# Substitutions in a minibinder against a putative redox-active protein

The target is a putative redox-active protein (C_GCAxxG_C_C) from Thermodesulfobacteriota.

Target sequence: MSREELEKKAFDYFYNGFCCSEALSKTIIDHYSEKPEGYPVNVASAFCGGVGRTHQDICGAFTGAVIAVGYLYGRTEQGKDLNKASSIVSEFRRQFLETFGSNNCAAILDKLGEQEKFIKCKQLTAKTTGILSDILDQTRSKQDE

Starting binder sequence: SSPEERKLREDADAMLDEIEEMADDIIRKKKEGAPPKELKRDANFLKFMMDYTLKIVENNEELRREAEEKIKRYMERVEKALAQ

Modelled complex:
């Protein structure tokens, strides 16, 4: 799937009832993982709405991306490599902050302004999915050689 | 109107308001000299939002007609701006 197709998929998940962290992580993991059926999307649920729907802490699109990278490249045993997941998230963080100015839900909501039905957050989640997909494609292109 | 119909109108209105804002943003970015690749990406996502809106209202003739009228106006403005 192209970046644009992944963005649309994340928007669709969010519109139809998933939240930002759930929609983004599921979209990315469904596309990039060899075992997407093993991802329990419910681990993203408590991050919704700026963590616990408080709207005060980390944006759910950001945390959804972090969760997805962890599922794709994280470790399940102590002592195994953390560098790949960390470097992908570090680059993602840099690009997210450049694009949106903050990763804090309250700060992002202030910049987005008024919205109905979380439409601006749905767009942000879709765009964030695209940012991460570009990074992942670049990472995989280098490895597959 | 029913609660389901009222909710559909609210959803459609929210989508259409955002579509107008997205269209205005594309026109502004064009005037500011944004890269053609960025403008194309924005226009493609705008088209997705328009198609999505028409899909969700497809079985409500009044909302569908209203959405079609607004989307036609917004798309014409964007196409004109992107042409020159």

All structures and binding changes here come from a model's prediction of each interface, not from measurement.

1. The starting binder is the first template. Its E21, on helix 1, forms a salt bridge with target K120. Does E21D improve binding to the target? Prediction: No, binding is about the same. The shorter aspartate keeps the negative charge and still reaches K120, which probably explains the tolerance. The template stays.

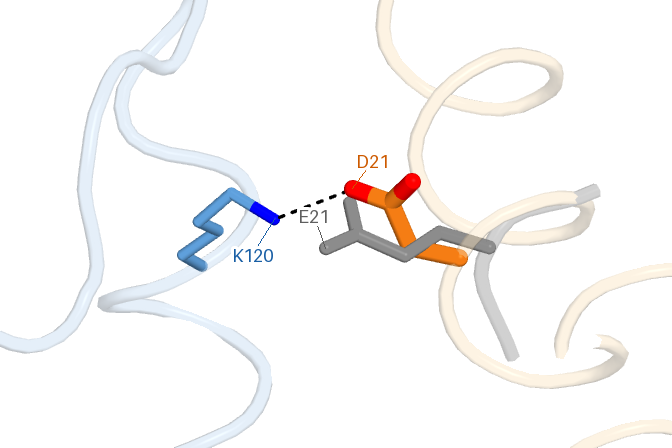
E21D beside target K120, with the old side chain in gray, the new one in orange and target residues in blue. Only one of the repeated predictions is pictured each time, with dashes for its possible hydrogen bonds; the description keeps to bonds found in a majority of the models.

2. Binder E18, on helix 1, rests against target I119 and Q123 and pairs with the charge of K120. How does E18Y look for binding? Prediction: Unremarkable, with binding essentially unchanged. Tyrosine lies against all three residues and hydrogen-bonds to Q123, perhaps offsetting the lost salt bridge. It is not carried forward.

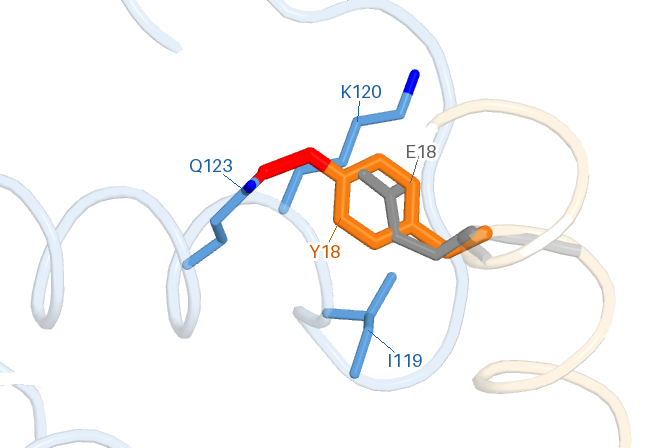
E18Y with target I119, K120 and Q123.

3. On helix 1, binder D11 and E21 form salt bridges with target K117 and K120, respectively. What happens to affinity with D11E+E21G? Prediction: Affinity holds steady. Binder E11 trades its bridge for a hydrogen bond to target Y15, G21 makes no lasting contact, and binder M49 leaves target I119. Neither bridge seems essential, although the substitutions could mask each other. The template stays.

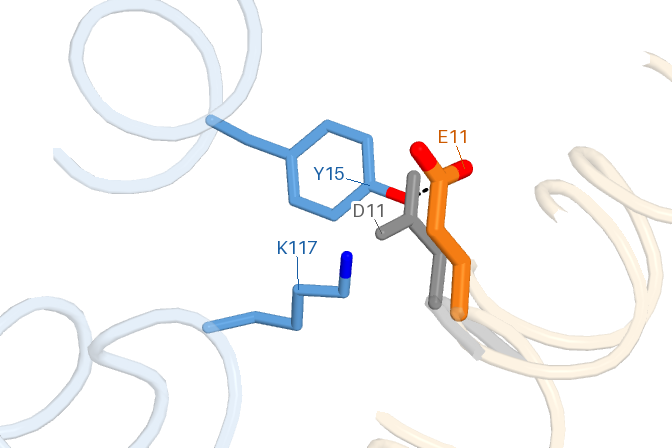
D11E with target Y15 and K117.

4. On helix 2, binder F45 touches target E7 and A126, while binder F48 lies against target K8 and F11. Is F45Y+F48K worth synthesizing for tighter binding? Prediction: No, it probably binds far worse. The model cannot place this mutant reliably, so there are no new contacts to read, and it is dropped. Lysine at 48 may be costly because it replaces a hydrophobic ring with a positive charge beside target K8.

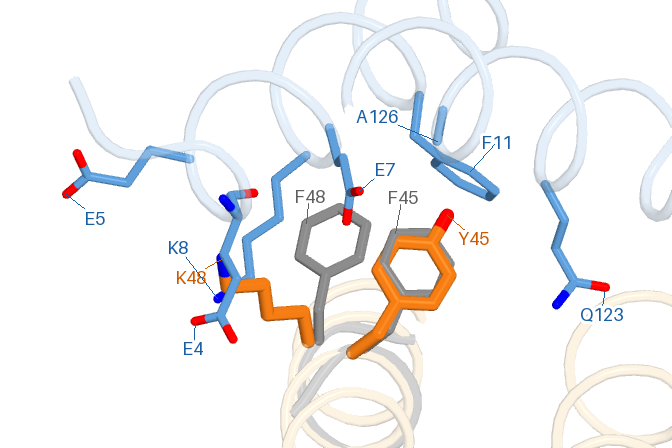
F45Y+F48K laid onto the template's pose, near target residues including E7, K8, F11 and A126.

5. Binder F45 still sits against target E7 and A126. Does F45Y alone improve binding? Prediction: Yes, a large improvement. With its added hydroxyl, the ring lies against target K127 instead, and binder M15 gains contact with target Y15. The binder may settle differently, though these contacts hardly explain so large a gain. The result points to F48K as the liability in the previous mutant. F45Y enters the template.

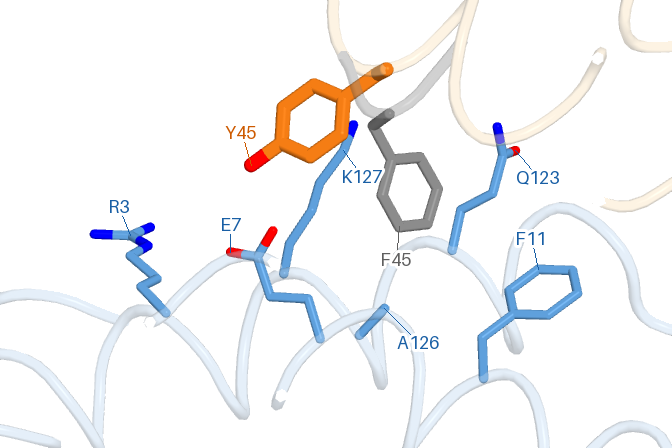
F45Y among target R3, E7, F11, Q123, A126 and K127.

6. Binder E21 retains its salt bridge to target K120 in the new template. How does E21Y look for binding? Prediction: Poor; binding deteriorates. Tyrosine only grazes K120, and binder M15 loses target Y15. Because the earlier glycine mutant gives up the same bridge without a net penalty, the bulky ring may matter more than the missing charge. The template stays.

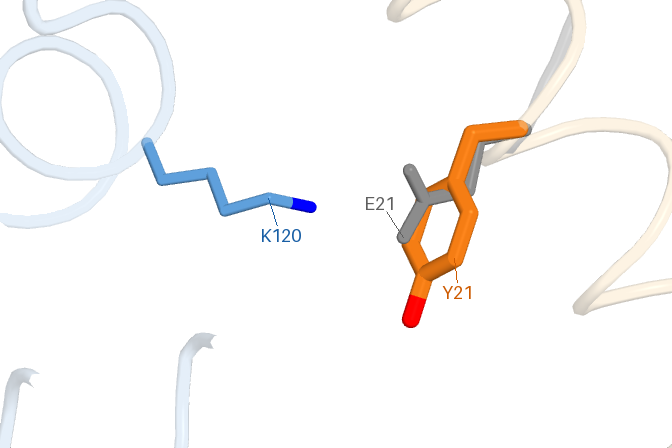
E21Y beside target K120.

7. Binder A14, on helix 1, touches the target's loop residues E116 and K117, and binder Y45 touches target K127. How does affinity change with A14V+Y45F? Prediction: It stays about level. Valine additionally reaches target I119, while F45 lies against target Q123 and A126. Binder E18 gains a hydrogen bond to target Q123, but binder D11 and M15 both lose target Y15. Extra hydrophobic contact at 14 may compensate for undoing F45Y, though valine is not tested alone. Neither substitution is kept.

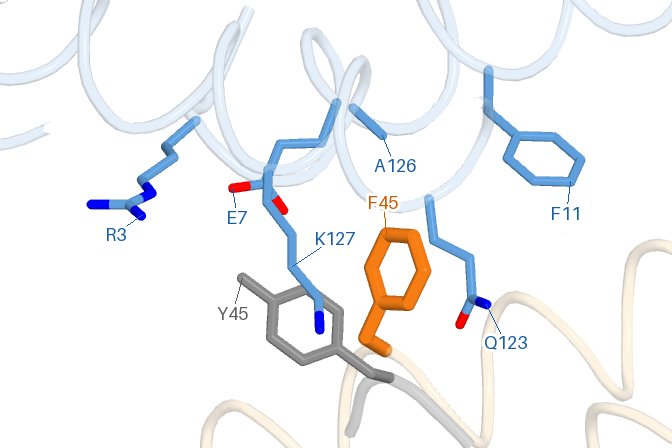
Y45F among target R3, E7, F11, Q123, A126 and K127.

8. In the template, binder D11 touches and hydrogen-bonds to target Y15 and bridges to K117. Binder F48 covers target K8 and F11. Is D11E+F48V worth making for tighter binding? Prediction: No, binding is likely to be much weaker. No dependable bound arrangement emerges, and the mutant is set aside. D11E is tolerated in an earlier pair, so suspicion falls on valine, which may be too short to fill the ring's place.

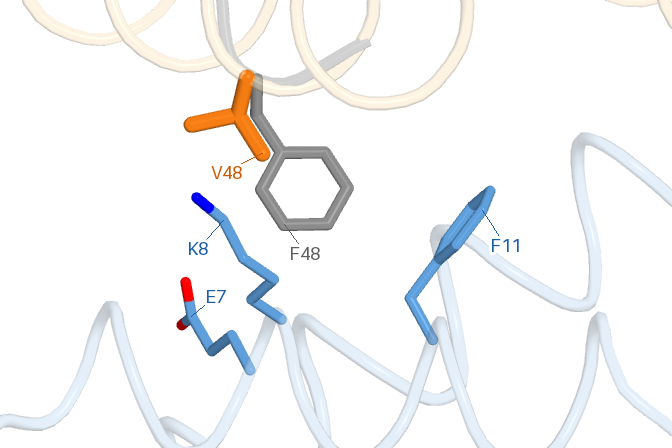
F48V laid onto the template's pose, with target E7, K8 and F11.

9. Binder A14 meets target E116 and K117, and binder F48 meets target K8 and F11. Is A14I+F48M an improvement in binding? Prediction: Yes, binding improves. Both positions keep their partners, with isoleucine adding target I119 and methionine adding target E7. Binder E18 and Y45 gain hydrogen bonds to target Q123 and E7, respectively, and binder M22 touches target Q123. A larger hydrophobic group at 14 and a long, flexible one at 48 plausibly fit the surface more closely, but their contributions cannot be separated. Both join F45Y in the template.

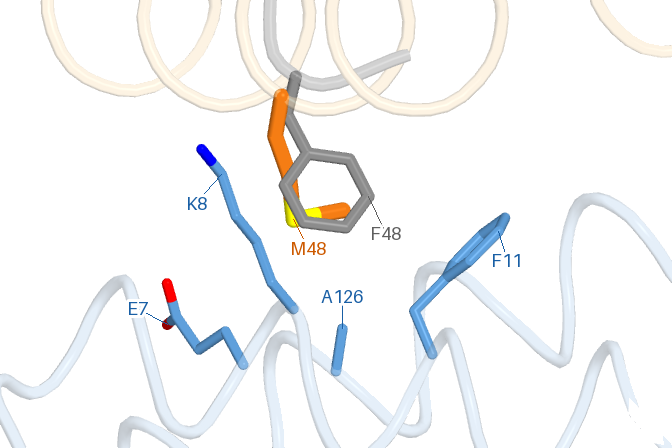
F48M with target E7, K8, F11 and A126.

10. Binder D11 engages target Y15 and K117, while binder M49, on helix 2, nestles against target F11, I119 and Q123. How does D11N+M49F look for binding? Prediction: Very poor; binding deteriorates sharply. The mutant's placement is too uncertain to assign contacts. Asparagine removes a charge facing K117, and a rigid ring may crowd the space that methionine fits, so either could be responsible. The template stays.

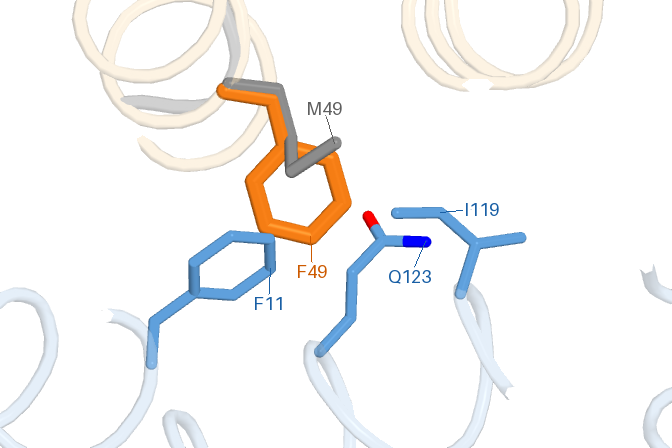
M49F laid onto the template's pose, with target F11, I119 and Q123.

11. Binder K7, on helix 1, just brushes target K117, another positive side chain. What does K7E do to affinity? Prediction: Affinity holds roughly steady. The glutamate forms a salt bridge with K117, but binder E10 and D11 already offer that lysine negative charges, so a third may add little. The template is unchanged.

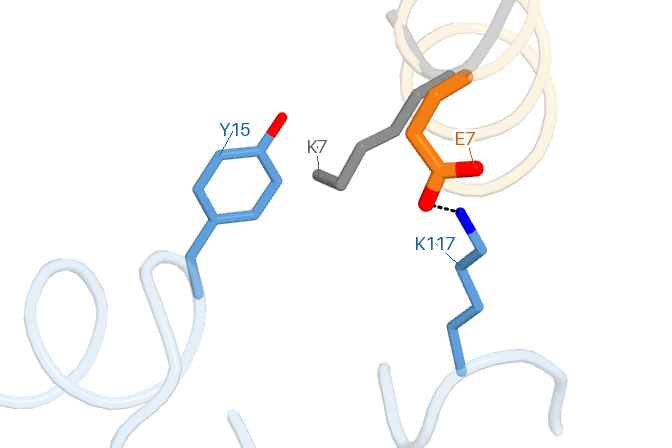
K7E with target Y15 and K117.

12. Binder E21 pairs with target K120. Binder Y52, on helix 2, lies against target F11, D12 and Y15 and hydrogen-bonds to D12. Is E21D+Y52R worth synthesizing for tighter binding? Prediction: No, it probably binds far worse. Arginine forms a salt bridge with D12, but loses Y15 and brings positive charge near target K8. Binder D21 and E18 both lack a bridge to target K120. Since E21D alone is neutral in the starting binder, arginine is the likelier cause. Neither substitution is kept.

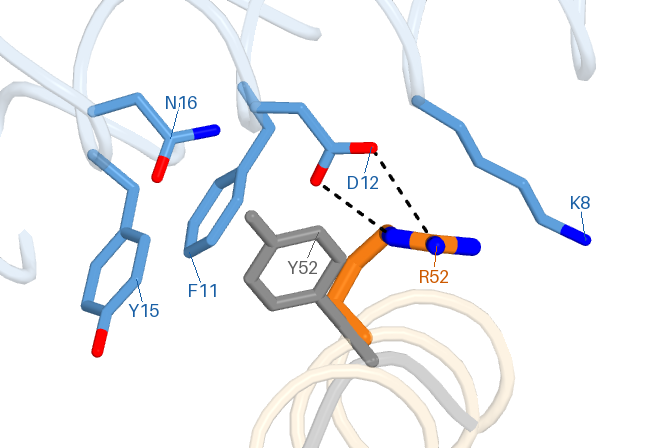
Y52R with target K8, F11, D12, Y15 and N16.

13. Binder K7 skims target K117, and binder Y45 touches target E7 and K127, hydrogen-bonding to the former. Does K7E+Y45F improve binding? Prediction: Yes, an improvement. The binder's new E7 bridges to target K117, while F45 gives up the hydrogen bond and spreads across target E7, Q123, A126 and K127. Binder R41, N44 and Y52 gain contact with target R3, E4 and K8, respectively, although some contacts with target Q123 and F11 disappear. K7E alone is neutral on this template, so the gain seems to need Y45F, by itself or in combination. The preferred ring at 45 apparently depends on the surrounding sequence. Both substitutions enter the template.

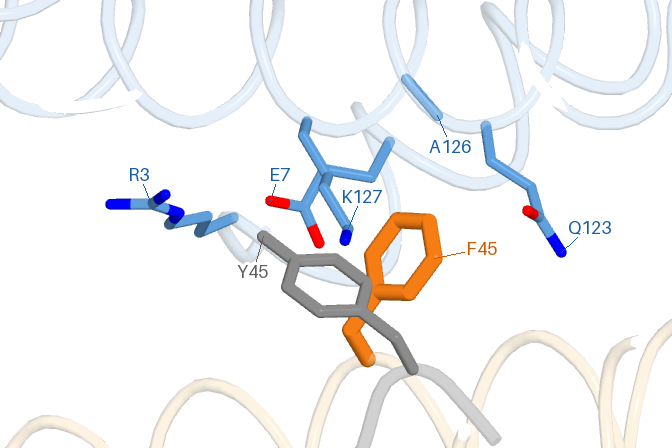
Y45F with target R3, E7, Q123, A126 and K127.

14. Binder Y52 now touches target K8, F11, D12 and Y15, keeping its hydrogen bond to D12. Binder E69, on helix 3, has no stable contact with the target. How does Y52M+E69R look for binding? Prediction: Poor; binding weakens. Methionine loses the hydrogen bond and target Y15, and binder M15 also leaves Y15. New contacts, including a salt bridge from binder K55 to target D12, apparently do not compensate. R69 remains out of steady contact, so losing the tyrosine is the more plausible cause. The template stays.

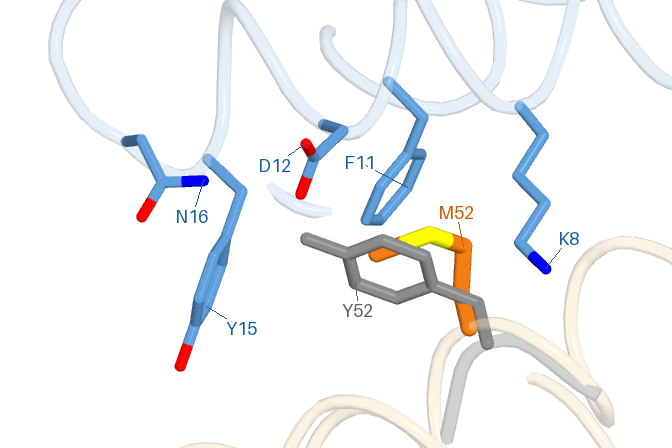
Y52M with target K8, F11, D12, Y15 and N16.

15. Binder E18 lies along target I119, K120 and Q123, with a salt bridge to K120. How does affinity respond to E18S? Prediction: It remains about the same. Serine replaces these contacts with a hydrogen bond to Q123, which binder M49 now also touches. Together with the tyrosine mutant, this suggests that position 18 needs no particular size or charge. The substitution is not kept.

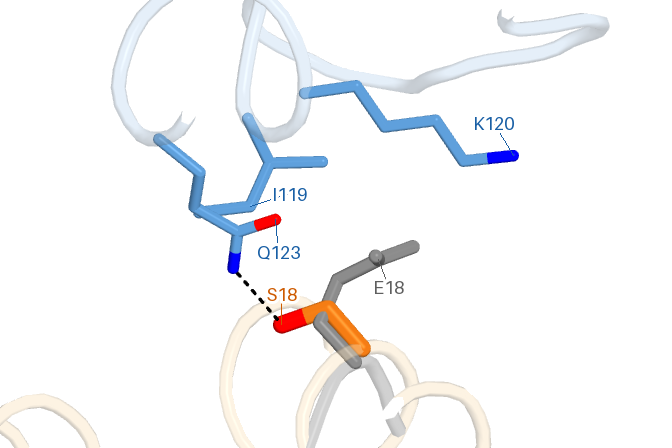
E18S with target I119, K120 and Q123.

16. On helix 1, binder E10 bridges to target K117, and binder I14 fits against target E116, K117 and I119. Is E10L+I14R worth making for tighter binding? Prediction: No, much weaker binding is likely. Arginine gains a salt bridge to E116 but loses I119, and leucine finds no lasting partner. Binder D11 also loses its bridge to target K117, and binder M15 leaves target Y15. Poorer charge pairing and lost hydrophobic contact may both contribute. The template stays.

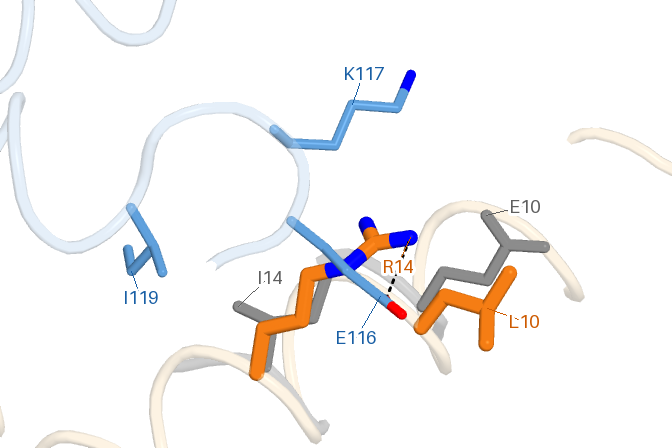
E10L+I14R with target E116, K117 and I119.

17. Binder Y52 still spans target K8, F11, D12 and Y15 and hydrogen-bonds to D12. Does Y52R alone improve binding? Prediction: No, a large regression. Arginine again bridges to D12, sits near the like charge of K8 and loses Y15, as does binder M15. Here the penalty belongs to one substitution, which suggests that a salt bridge cannot repay the lost aromatic contact and the added repulsion. The mutant is dropped.

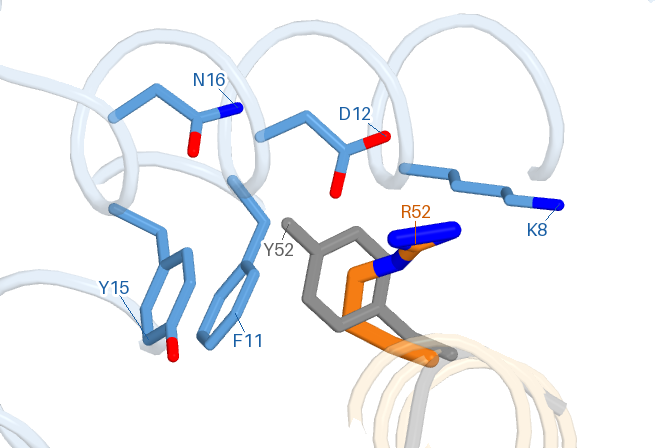
Y52R among target K8, F11, D12, Y15 and N16.

The best design overall is mutant 13, which is predicted to bind far better than the starting binder and has a confidently modelled interface. It carries K7E+A14I+F48M, with position 45 back at its original phenylalanine.

Final binder sequence: SSPEERELREDADIMLDEIEEMADDIIRKKKEGAPPKELKRDANFLKMMMDYTLKIVENNEELRREAEEKIKRYMERVEKALAQ

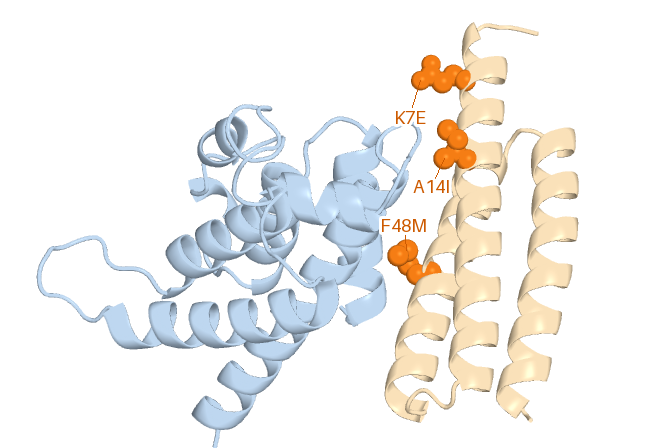
The final complex, with the target in pale blue, the binder in pale orange and the side chains of K7E+A14I+F48M as orange spheres.

On binder helix 1, the predictions favor a branched hydrophobic residue at 14 that reaches target I119, with acidic residues at 7, 10 and 11 around target K117. The gains involving I14 and binder E7 both come in paired substitutions. Binder D11 and M15 also meet target Y15, and the M15 contact is lost in several mutants predicted to be weaker, though also in a neutral one. Positions 18 and 21, facing target K120, are more forgiving, apart from tyrosine at 21.

On binder helix 2, the predictions favor aromatic and hydrophobic side chains. Tyrosine at 52 has the clearest support, laying its ring against target F11 and Y15 while hydrogen-bonding to D12. Position 45 suits phenylalanine or tyrosine depending on context, 48 suits methionine or phenylalanine, and 49 keeps methionine against target F11. The predictions argue against arginine at 52 and lysine at 48, both near target K8. With less certainty, because they appear only in pairs, they also disfavor valine at 48, methionine at 52, D11N+M49F and E10L+I14R. Across this surface, a new salt bridge appears to be a poor trade for well-fitted hydrophobic contact.